# A nanobody against a Terribacillus GNAT acetyltransferase domain protein

Target sequence: MMTAGSNHIDEIACLLMEGFSGKFQSLKMPVHEQEIAFLCLAEHIVNYHSSNLVIKRDEIIQGLLFIKPKKWIGTELTKQLLKKLRFTAFLKTIAFFFFLDHRCNNNEMHIDILVVAASSRGKGIGAQLIQTVKSQVDAAQQLTLFVSADNNAARRLYEKQDFLVSRKGKSKTGGRFHGIKEWHFMEWRGDVHREKKI

Starting nanobody: QVQLQESGGGVVGPGGSLRLACAFSGRTISIKGSAWFRQTPGEERDFVAAIKRFTEKTSYGDFVEGRFTITRDNAKNTVNLQMNFLKPEDTADYYCAASDSGKFTDGAKYWGQGTQVTVSS

Computed backbone of the complex, before any changes:
């Protein structure tokens, strides 16, 4: 387990692009615009040392988990995207990256991103990332996330990790702008799932 | 599953220029960086230049001395090596390479078949 820094930006960008390739590539952006978008996101993520967690083995980043920072400043990412993308690509990227933007409560830790490299799937990398973050959740806190209703692999992972659905939502546009028709908001509570304190 | 094809090699006089191109095809989503290497008969492959996929940060072998430039052409999905002020010691087979780690210190995972560059006096 480690925190990604500036020397990992290319690896993080590649992992993000691979992890979101199904939905993001359906926006029909040129590949170079996609590369710019995920480069900007990766650069932004590595600036939050306490919020990013990676598993790296044999010089390969196998997975990334990103907790939404309490002082998340999305306007800097938005400015970079506006500078570097054509305007239509910028709009598509903003709609995709910020579709499920979530405002955390004081007692909440929110998993904003969880991606596992395709070559490392089926090896428990997602579970290891989640278990590490669970150890950082205080008894008065909860861990939250969004998952697309049609992402069965991710939903099974979170269910096996004792997350429960607390609400569901649907896109009012049927997912035309971001490819997600329906999502679940899932929670894991520290005070319910912890053993007795010593 | 990743295919690399070099082009642009040939014969040139000292001080001349050549532009090599490497075309990528297949499943390129996992590629994090690209490079050029060269080899003369009886020697190991020498690192010439590398470029990272996303940041496009470049690095060059010491012998390049500012004479070569590696770039990406996103429209053509190629990585190009502009070689200027060519010397007879630049005569070699030039190989395109790709890496899924972004590093080339121990070589590369994918290799092209090479293109010959000859600098003759």
């Amino acid at each position: 387990m480690m925190t990604a820094g500036s020397n990992h930006i290319d690896e993080i960008a590649c992992l993000l692009m691979e992890g979101f390739s199904g939905k993001f590539q359906s926006l029909k952006m040129p590949v170079h615009e996609q590369e710019i978008a995920f480069l900007c996101l990766a650069e932004h993520i590595v600036n939050y040392h306490s919020s990013n967690l990676v598993i790296k083995r044999d010089e390969i980043i196998q997975g990334l988990l990103f907790i939404k920072p309490k002082k998340w400043i999305g306007t800097e990412l938005t400015k970079q995207l506006l500078k570097k993308l054509r305007f239509t690509a910028f709009l598509k990227t903003i709609a995709f990256f910020f579709f499920l933007d979530h405002r955390c409560n004081n007692n909440e830790m929110h998993i904003d991103i969880l991606v596992v490299a395709a070559s490392s799937r089926g090896k428990g990398i997602g579970a290891q990332l989640i278990q590490t973050v669970k150890s950082q959740v205080d008894a008065a806190q909860q861990l939250t996330l969004f998952v697309s209703a049609d992402n069965n692999a991710a939903r099974r992972l979170y269910e096996k990790q004792d997350f429960l659905v607390s609400r569901k939502g649907k896109s009012k546009t049927g997912g035309r702008f971001h490819g997600i028709k329906e999502w679940h908001f899932m929670e894991w509570r520290g005070d319910v799932h912890r053993e007795k304190k010593i | 599953q990743v295919q690399l094809q070099e082009s642009g090699g040939g014969v040139v006089g000292p001080g001349g220029s050549l532009r090599l191109a490497c075309a990528f095809s297949g499943r390129t989503i996992s590629i994090k960086g690209s490079a050029w290497f060269r080899q003369t008969p009886g020697e190991e492959r020498d690192f010439v230049a590398a470029i990272k996929r996303f940041t496009e940060k470049t690095s060059y072998g010491d012998f390049v001395e500012g004479r070569f430039t590696i770039t990406r052409d996103n429209a053509k999905n190629t990585v190009n090596l502009q070689m200027n002020f060519l010397k007879p010691e630049d005569t070699a087979d030039y190989y395109c390479a790709a890496s899924d780690s972004g590093k080339f210190t121990d070589g590369a995972k994918y290799w092209g078949q090479g293109t010959q560059v000859t600098v003759s006096s």

The site is mostly helical and acidic: target Asp10, Glu11, Glu18 and Glu35 accompany a nonpolar patch of Ala13, Cys14, Met17 and Leu39, while Lys56, Glu59 and Ile60 contribute from strands and a loop.

Structures here are predictions, and verdicts on binding are computed from their interfaces, not measured. Numbering is sequential along each chain, without an antibody scheme. Each variant mutates the template, the best binder so far.

## CDR3 and CDR1

Ala108Val changes a CDR3 residue with no lasting target contact. The binder is predicted to bind about as before. Valine also makes no steady contact, which probably explains the indifference, although binder Ile29 gains target Glu18. The template keeps Ala108.

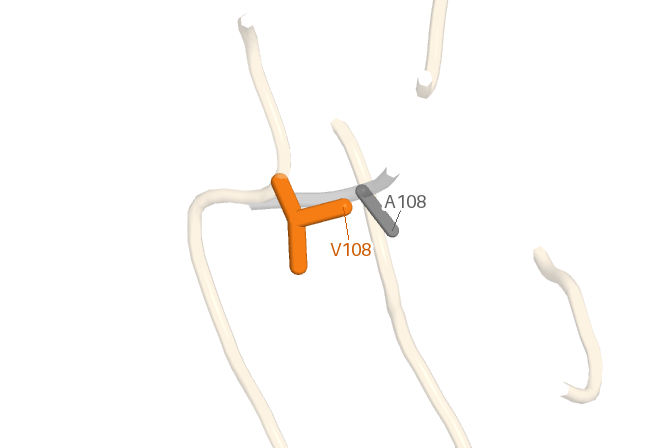
Ala108Val, with the old side chain gray and the new orange; target residues, blue in close-ups, are too distant to appear here. Each close-up shows one of several predicted models, with close polar atoms joined by dashes; the text counts only contacts that most of the models share.

Here Lys32Val, Asp100Glu and Thr105Arg are examined. Binder Lys32 rests against target Cys14; the two CDR3 residues have no steady partner. Predicted binding is greatly enhanced, and all three enter the template. Val32 meets target Asp10, Glu11 and Cys14, Glu100 grazes target Ile60, and Arg105 stays unengaged. Binder Ile29 and Ser101 gain target Glu18 and Glu59, respectively. Compact valine may fit the helix better than lysine, but no mutation is isolated.

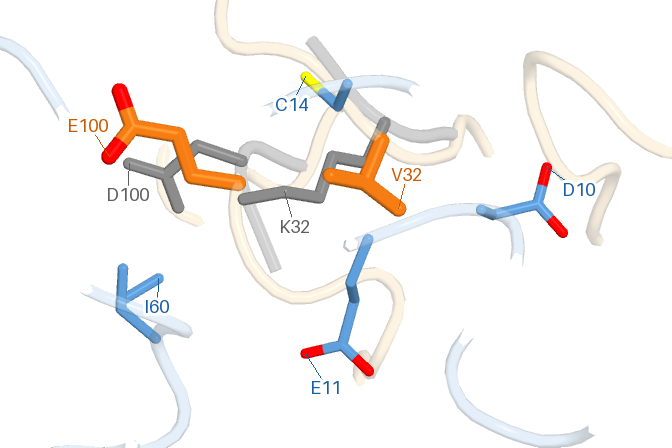
Lys32Val and Asp100Glu with target Asp10, Glu11, Cys14 and Ile60.

## CDR2 and CDR1 on the helical face

Arg53Asp reverses the charge of a CDR2 residue salt-bridged to target Glu35. Once it is in the sequence, expected affinity is far lower. The binder has no reliable placement, plausibly because aspartate replaces attraction to Glu35 with repulsion. Arg53 stays.

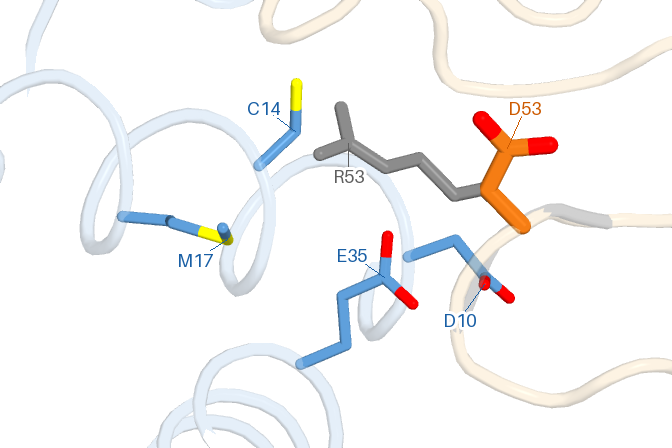
Arg53Asp overlaid on the template's pose, with target Asp10, Cys14, Met17 and Glu35.

Val32Ala trims the side chain touching target Asp10, Glu11 and Cys14. After this mutation, the binder is predicted to bind tighter, and it becomes the template. Ala32 touches only Cys14; binder Lys103 gains a salt bridge to target Glu11, while binder Ser101 leaves target Glu59. The smaller residue may give Lys103 room to reach Glu11.

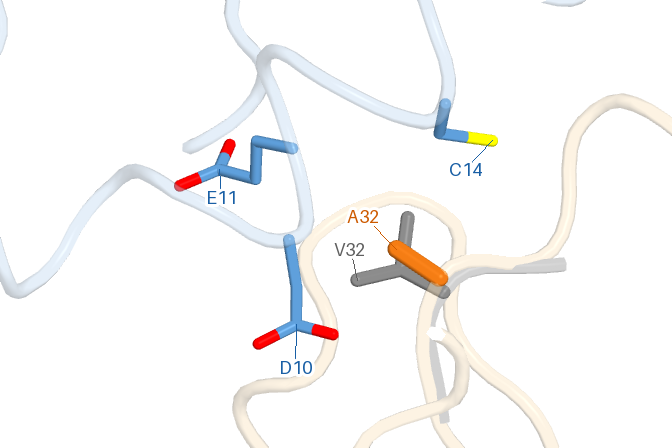
Val32Ala with target Asp10, Glu11 and Cys14.

Arg53Ile, Phe54Leu and Lys103Arg come together. Arg53 pairs with target Glu35, and Lys103 with target Glu11. Phe54 lies against target Asp10, Ala13, Cys14, Met17, Glu35 and Leu39, with a backbone hydrogen bond to Asp10. The computed interface is far worse than the template's, and none is kept. No dependable pose emerges; losing both a charge pair and an aromatic ring is a plausible cause.

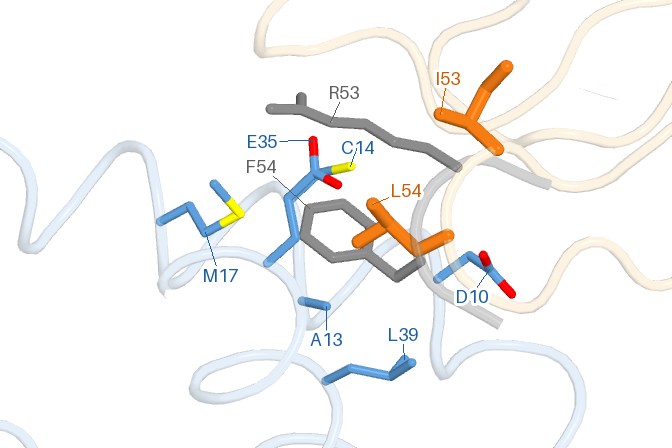
Phe54Leu and Arg53Ile with target Asp10, Ala13, Cys14, Met17, Glu35 and Leu39.

Phe54Lys alone replaces the ring covering the target's nonpolar patch. The binder is now predicted to bind far less readily and finds no convincing position. Although the site is acidic, this spot probably needs a nonpolar surface, and burying a charge is costly. Phe54 stays.

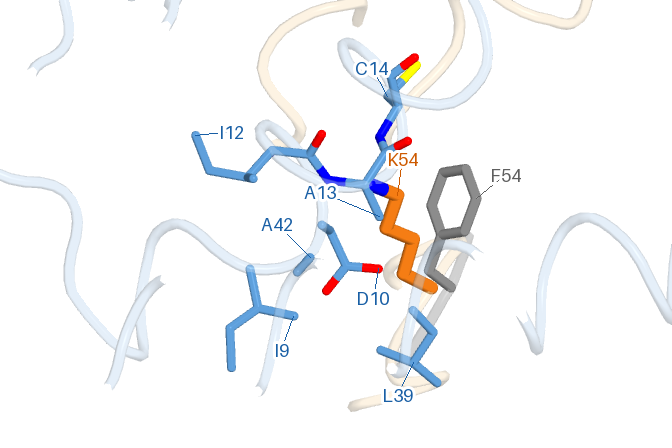
Phe54Lys overlaid on the template's pose, near target Asp10, Ala13, Cys14 and Leu39.

Here Ser30Val, Ala32Thr and Thr55Arg are examined. Ser30 skims target Cys14 and Glu18, and Ala32 touches Cys14. Thr55 contacts target Ile9 and hydrogen-bonds to Asp10 through backbone and side chain. Modelled binding is greatly diminished, so the template stands. Val30 still only skims, Thr32 adds target Asp10 and Glu11, and Arg55 forms salt bridges with target Asp10 and Glu43. However, Asp10 loses its hydrogen bonds from binder positions 54 and 55 and its contact with binder Lys52. New charge pairs, including binder Arg27 with target Glu18, apparently cannot compensate.

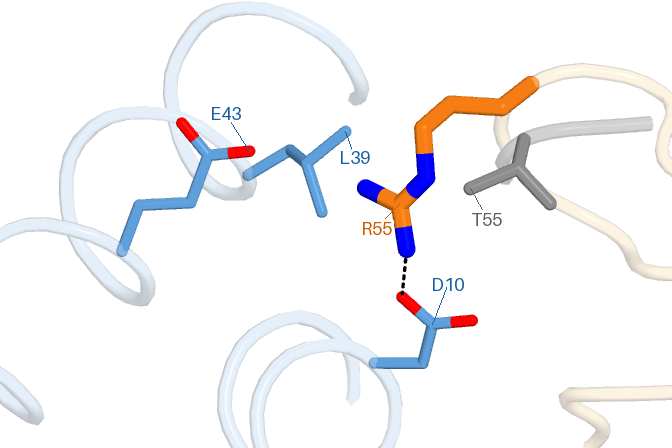
Thr55Arg with target Asp10, Leu39 and Glu43, the template overlaid on the variant's pose.

Phe54Leu and Thr55Pro alter both residues that hydrogen-bond to target Asp10. Once they are in the sequence, predicted affinity is far lower, and both are dropped. The complex has no trustworthy pose. Proline lacks a backbone NH and a hydroxyl, and leucine offers less surface than phenylalanine; either could contribute.

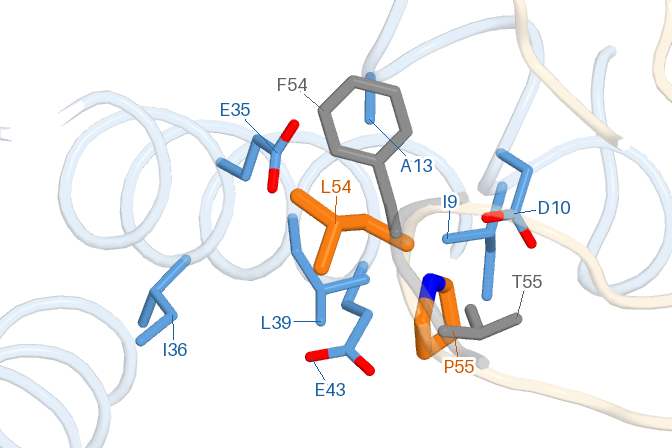
Phe54Leu and Thr55Pro overlaid on the template's pose, near target Ile9, Asp10, Ala13 and Leu39.

## Around target Glu18 and Glu35

Ile29Glu, Ser30Tyr and Arg53Tyr change two neighbors of target Glu18 and a salt-bridge partner of target Glu35. After these mutations, the binder is expected to bind much more loosely, and the template stands. The pose changes: Glu29 pairs with target Arg57, Tyr30 meets target Ile55, Ile125 and Gln128, and Tyr53 makes only glancing contacts. Adding an acid near Glu18 while removing a positive charge may disfavor the original site.

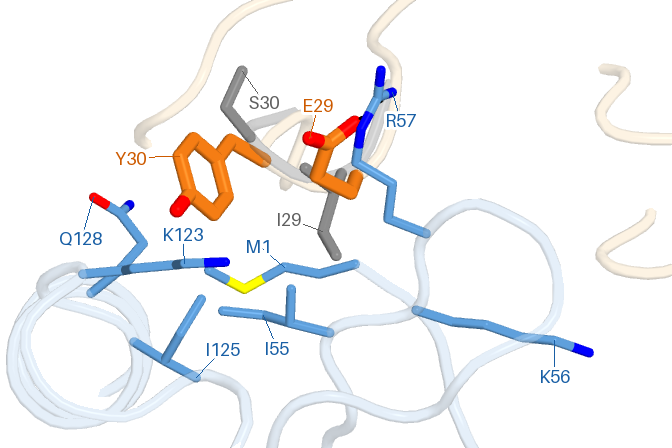
Ile29Glu and Ser30Tyr with target Met1, Ile55, Arg57, Ile125 and Gln128, the template overlaid on the variant's pose.

Ile29Phe, Ser30Val and Ser101Arg change the same CDR1 pair and a CDR3 residue touching target Glu11. The modelled interface is worse than the template's, and none is kept. Phe29 and Val30 gain no partners. Arg101 lies against target Glu59 and Ile60, while binder Lys103 loses its bridge to Glu11, a possible source of the decline.

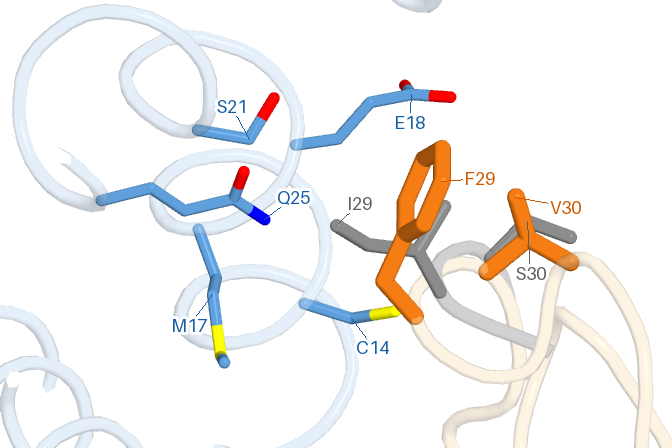
Ile29Phe and Ser30Val with target Cys14, Met17, Glu18, Ser21 and Gln25.

Ile29Leu and Arg53Leu replace residues contacting target Glu18 and Glu35, respectively. The binder is now predicted to bind less readily, leaving the template unchanged. Leu29 adds target Met17, but Leu53 only brushes target Asp10, and binder Thr55 leaves target Ile9. The missing salt bridge probably outweighs the added packing.

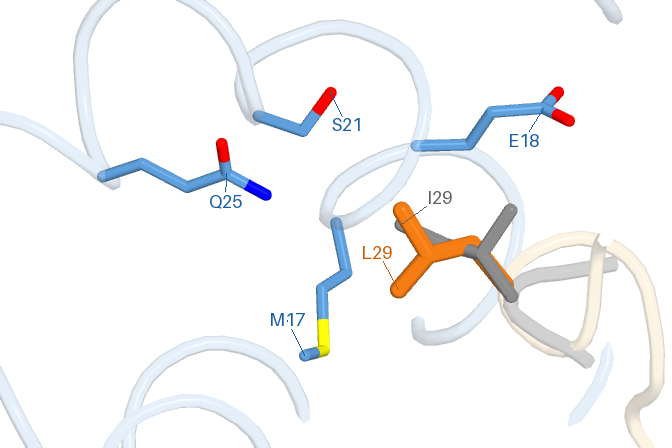
Ile29Leu with target Met17, Glu18, Ser21 and Gln25.

## CDR2 and CDR3 around target Asp10 and Glu11

Here Lys52Tyr and Phe54Val are examined. Lys52 leans on target Asp10, and Phe54 covers the nonpolar patch. Predicted binding is sharply diminished, and neither is retained. No reliable pose is found. Valine is probably too short to replace the ring, although Tyr52 may also contribute.

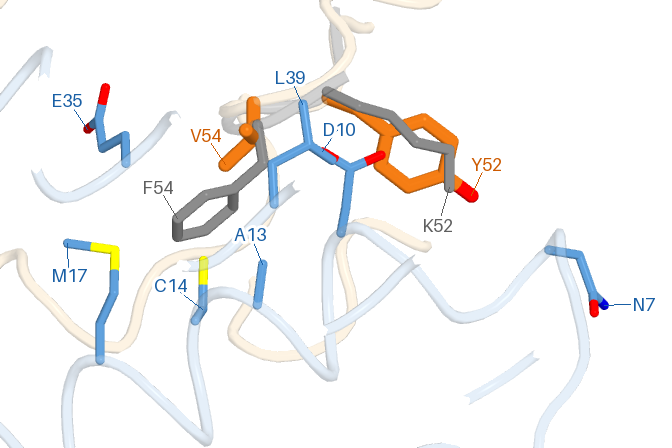
Phe54Val and Lys52Tyr near target Asn7, Asp10, Ala13, Cys14 and Met17.

Arg53Lys and Glu100Asp preserve charge in residues contacting target Glu35 and Ile60, respectively. Once both are present, expected affinity is far lower, so the template stands. Lys53 keeps the salt bridge, while Asp100 only grazes target Glu11 and Ile60. Binder Ala32 loses target Cys14, and binder Lys103 loses Glu11. Side-chain reach and shape may matter, but these contacts do not fully explain so large a drop.

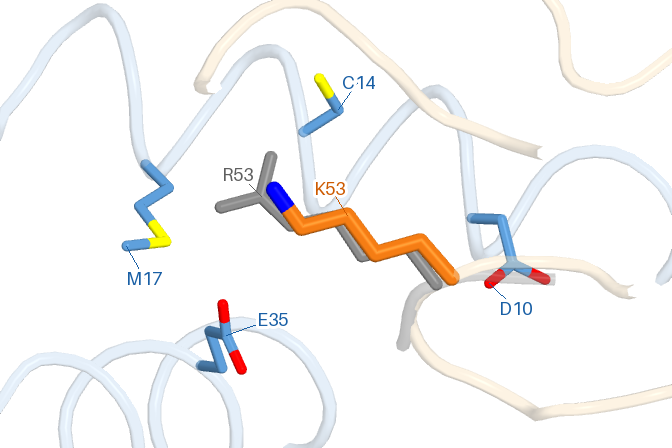
Arg53Lys with target Asp10, Cys14, Met17 and Glu35.

Phe54Tyr, Ser101Val and Lys103Asn alter the ring on the nonpolar patch and two contacts with target Glu11. After these mutations, the binder is predicted to bind far more loosely, and none is kept. Its placement is uncertain. The tyrosine hydroxyl may fit the patch poorly, and asparagine cannot form a salt bridge; their effects are not separated.

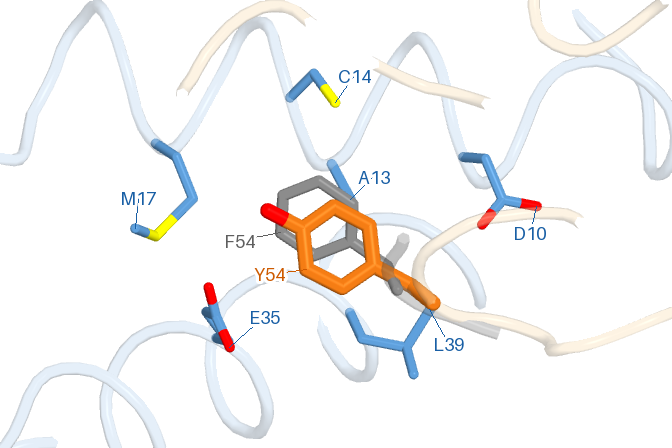
Phe54Tyr with target Asp10, Ala13, Cys14, Met17, Glu35 and Leu39.

## CDR1 beside target Cys14 and Glu18

Ser30Arg and Ala32Val replace a serine skimming target Cys14 and Glu18 and an alanine touching Cys14. The computed interface is better than the template's, and both are carried forward. Arg30 forms a salt bridge with Glu18, Val32 regains target Asp10 and Glu11, and binder Lys103 switches from target Glu11 to Glu59. Arg30 probably supplies the gain, since it is the only difference from the earlier Val32 template, which the Ala32 version surpasses.

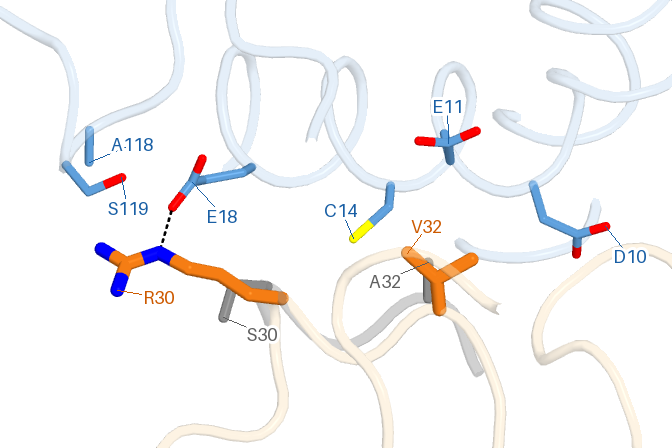
Ser30Arg and Ala32Val with target Asp10, Glu11, Cys14, Glu18, Ala118 and Ser119.

## The whole interface

The best design overall carries Ser30Arg, Lys32Val, Asp100Glu and Thr105Arg. It is predicted to bind far better than the starting nanobody, with a confidently modelled interface.

Final sequence: QVQLQESGGGVVGPGGSLRLACAFSGRTIRIVGSAWFRQTPGEERDFVAAIKRFTEKTSYGDFVEGRFTITRDNAKNTVNLQMNFLKPEDTADYYCAASESGKFRDGAKYWGQGTQVTVSS

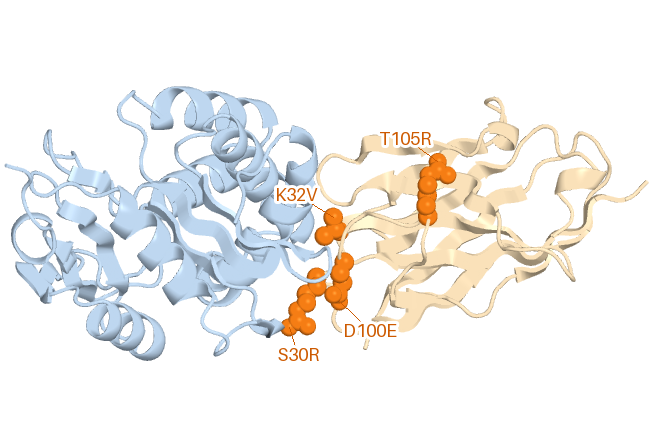
The final complex, with the target pale blue, the binder pale orange and side chains that differ from the start as orange spheres.

The predictions favor a CDR2 core of Phe54 on the target's nonpolar patch, Thr55 hydrogen-bonding to target Asp10, and Arg53 paired with target Glu35. Every variant altering this core fares worse, although only Arg53Asp and Phe54Lys are tested alone.

Around it, they favor arginine at binder position 30 to reach target Glu18, and a small nonpolar residue at 32 against target Cys14. Each template also keeps Ile29, and Lys103 paired with a target glutamate; the separate value of binder Glu100 and Arg105 is unknown. The predictions argue against an acid at 53, a charge in place of the ring at 54, and trading the hydrogen bonds to target Asp10 for extra salt bridges.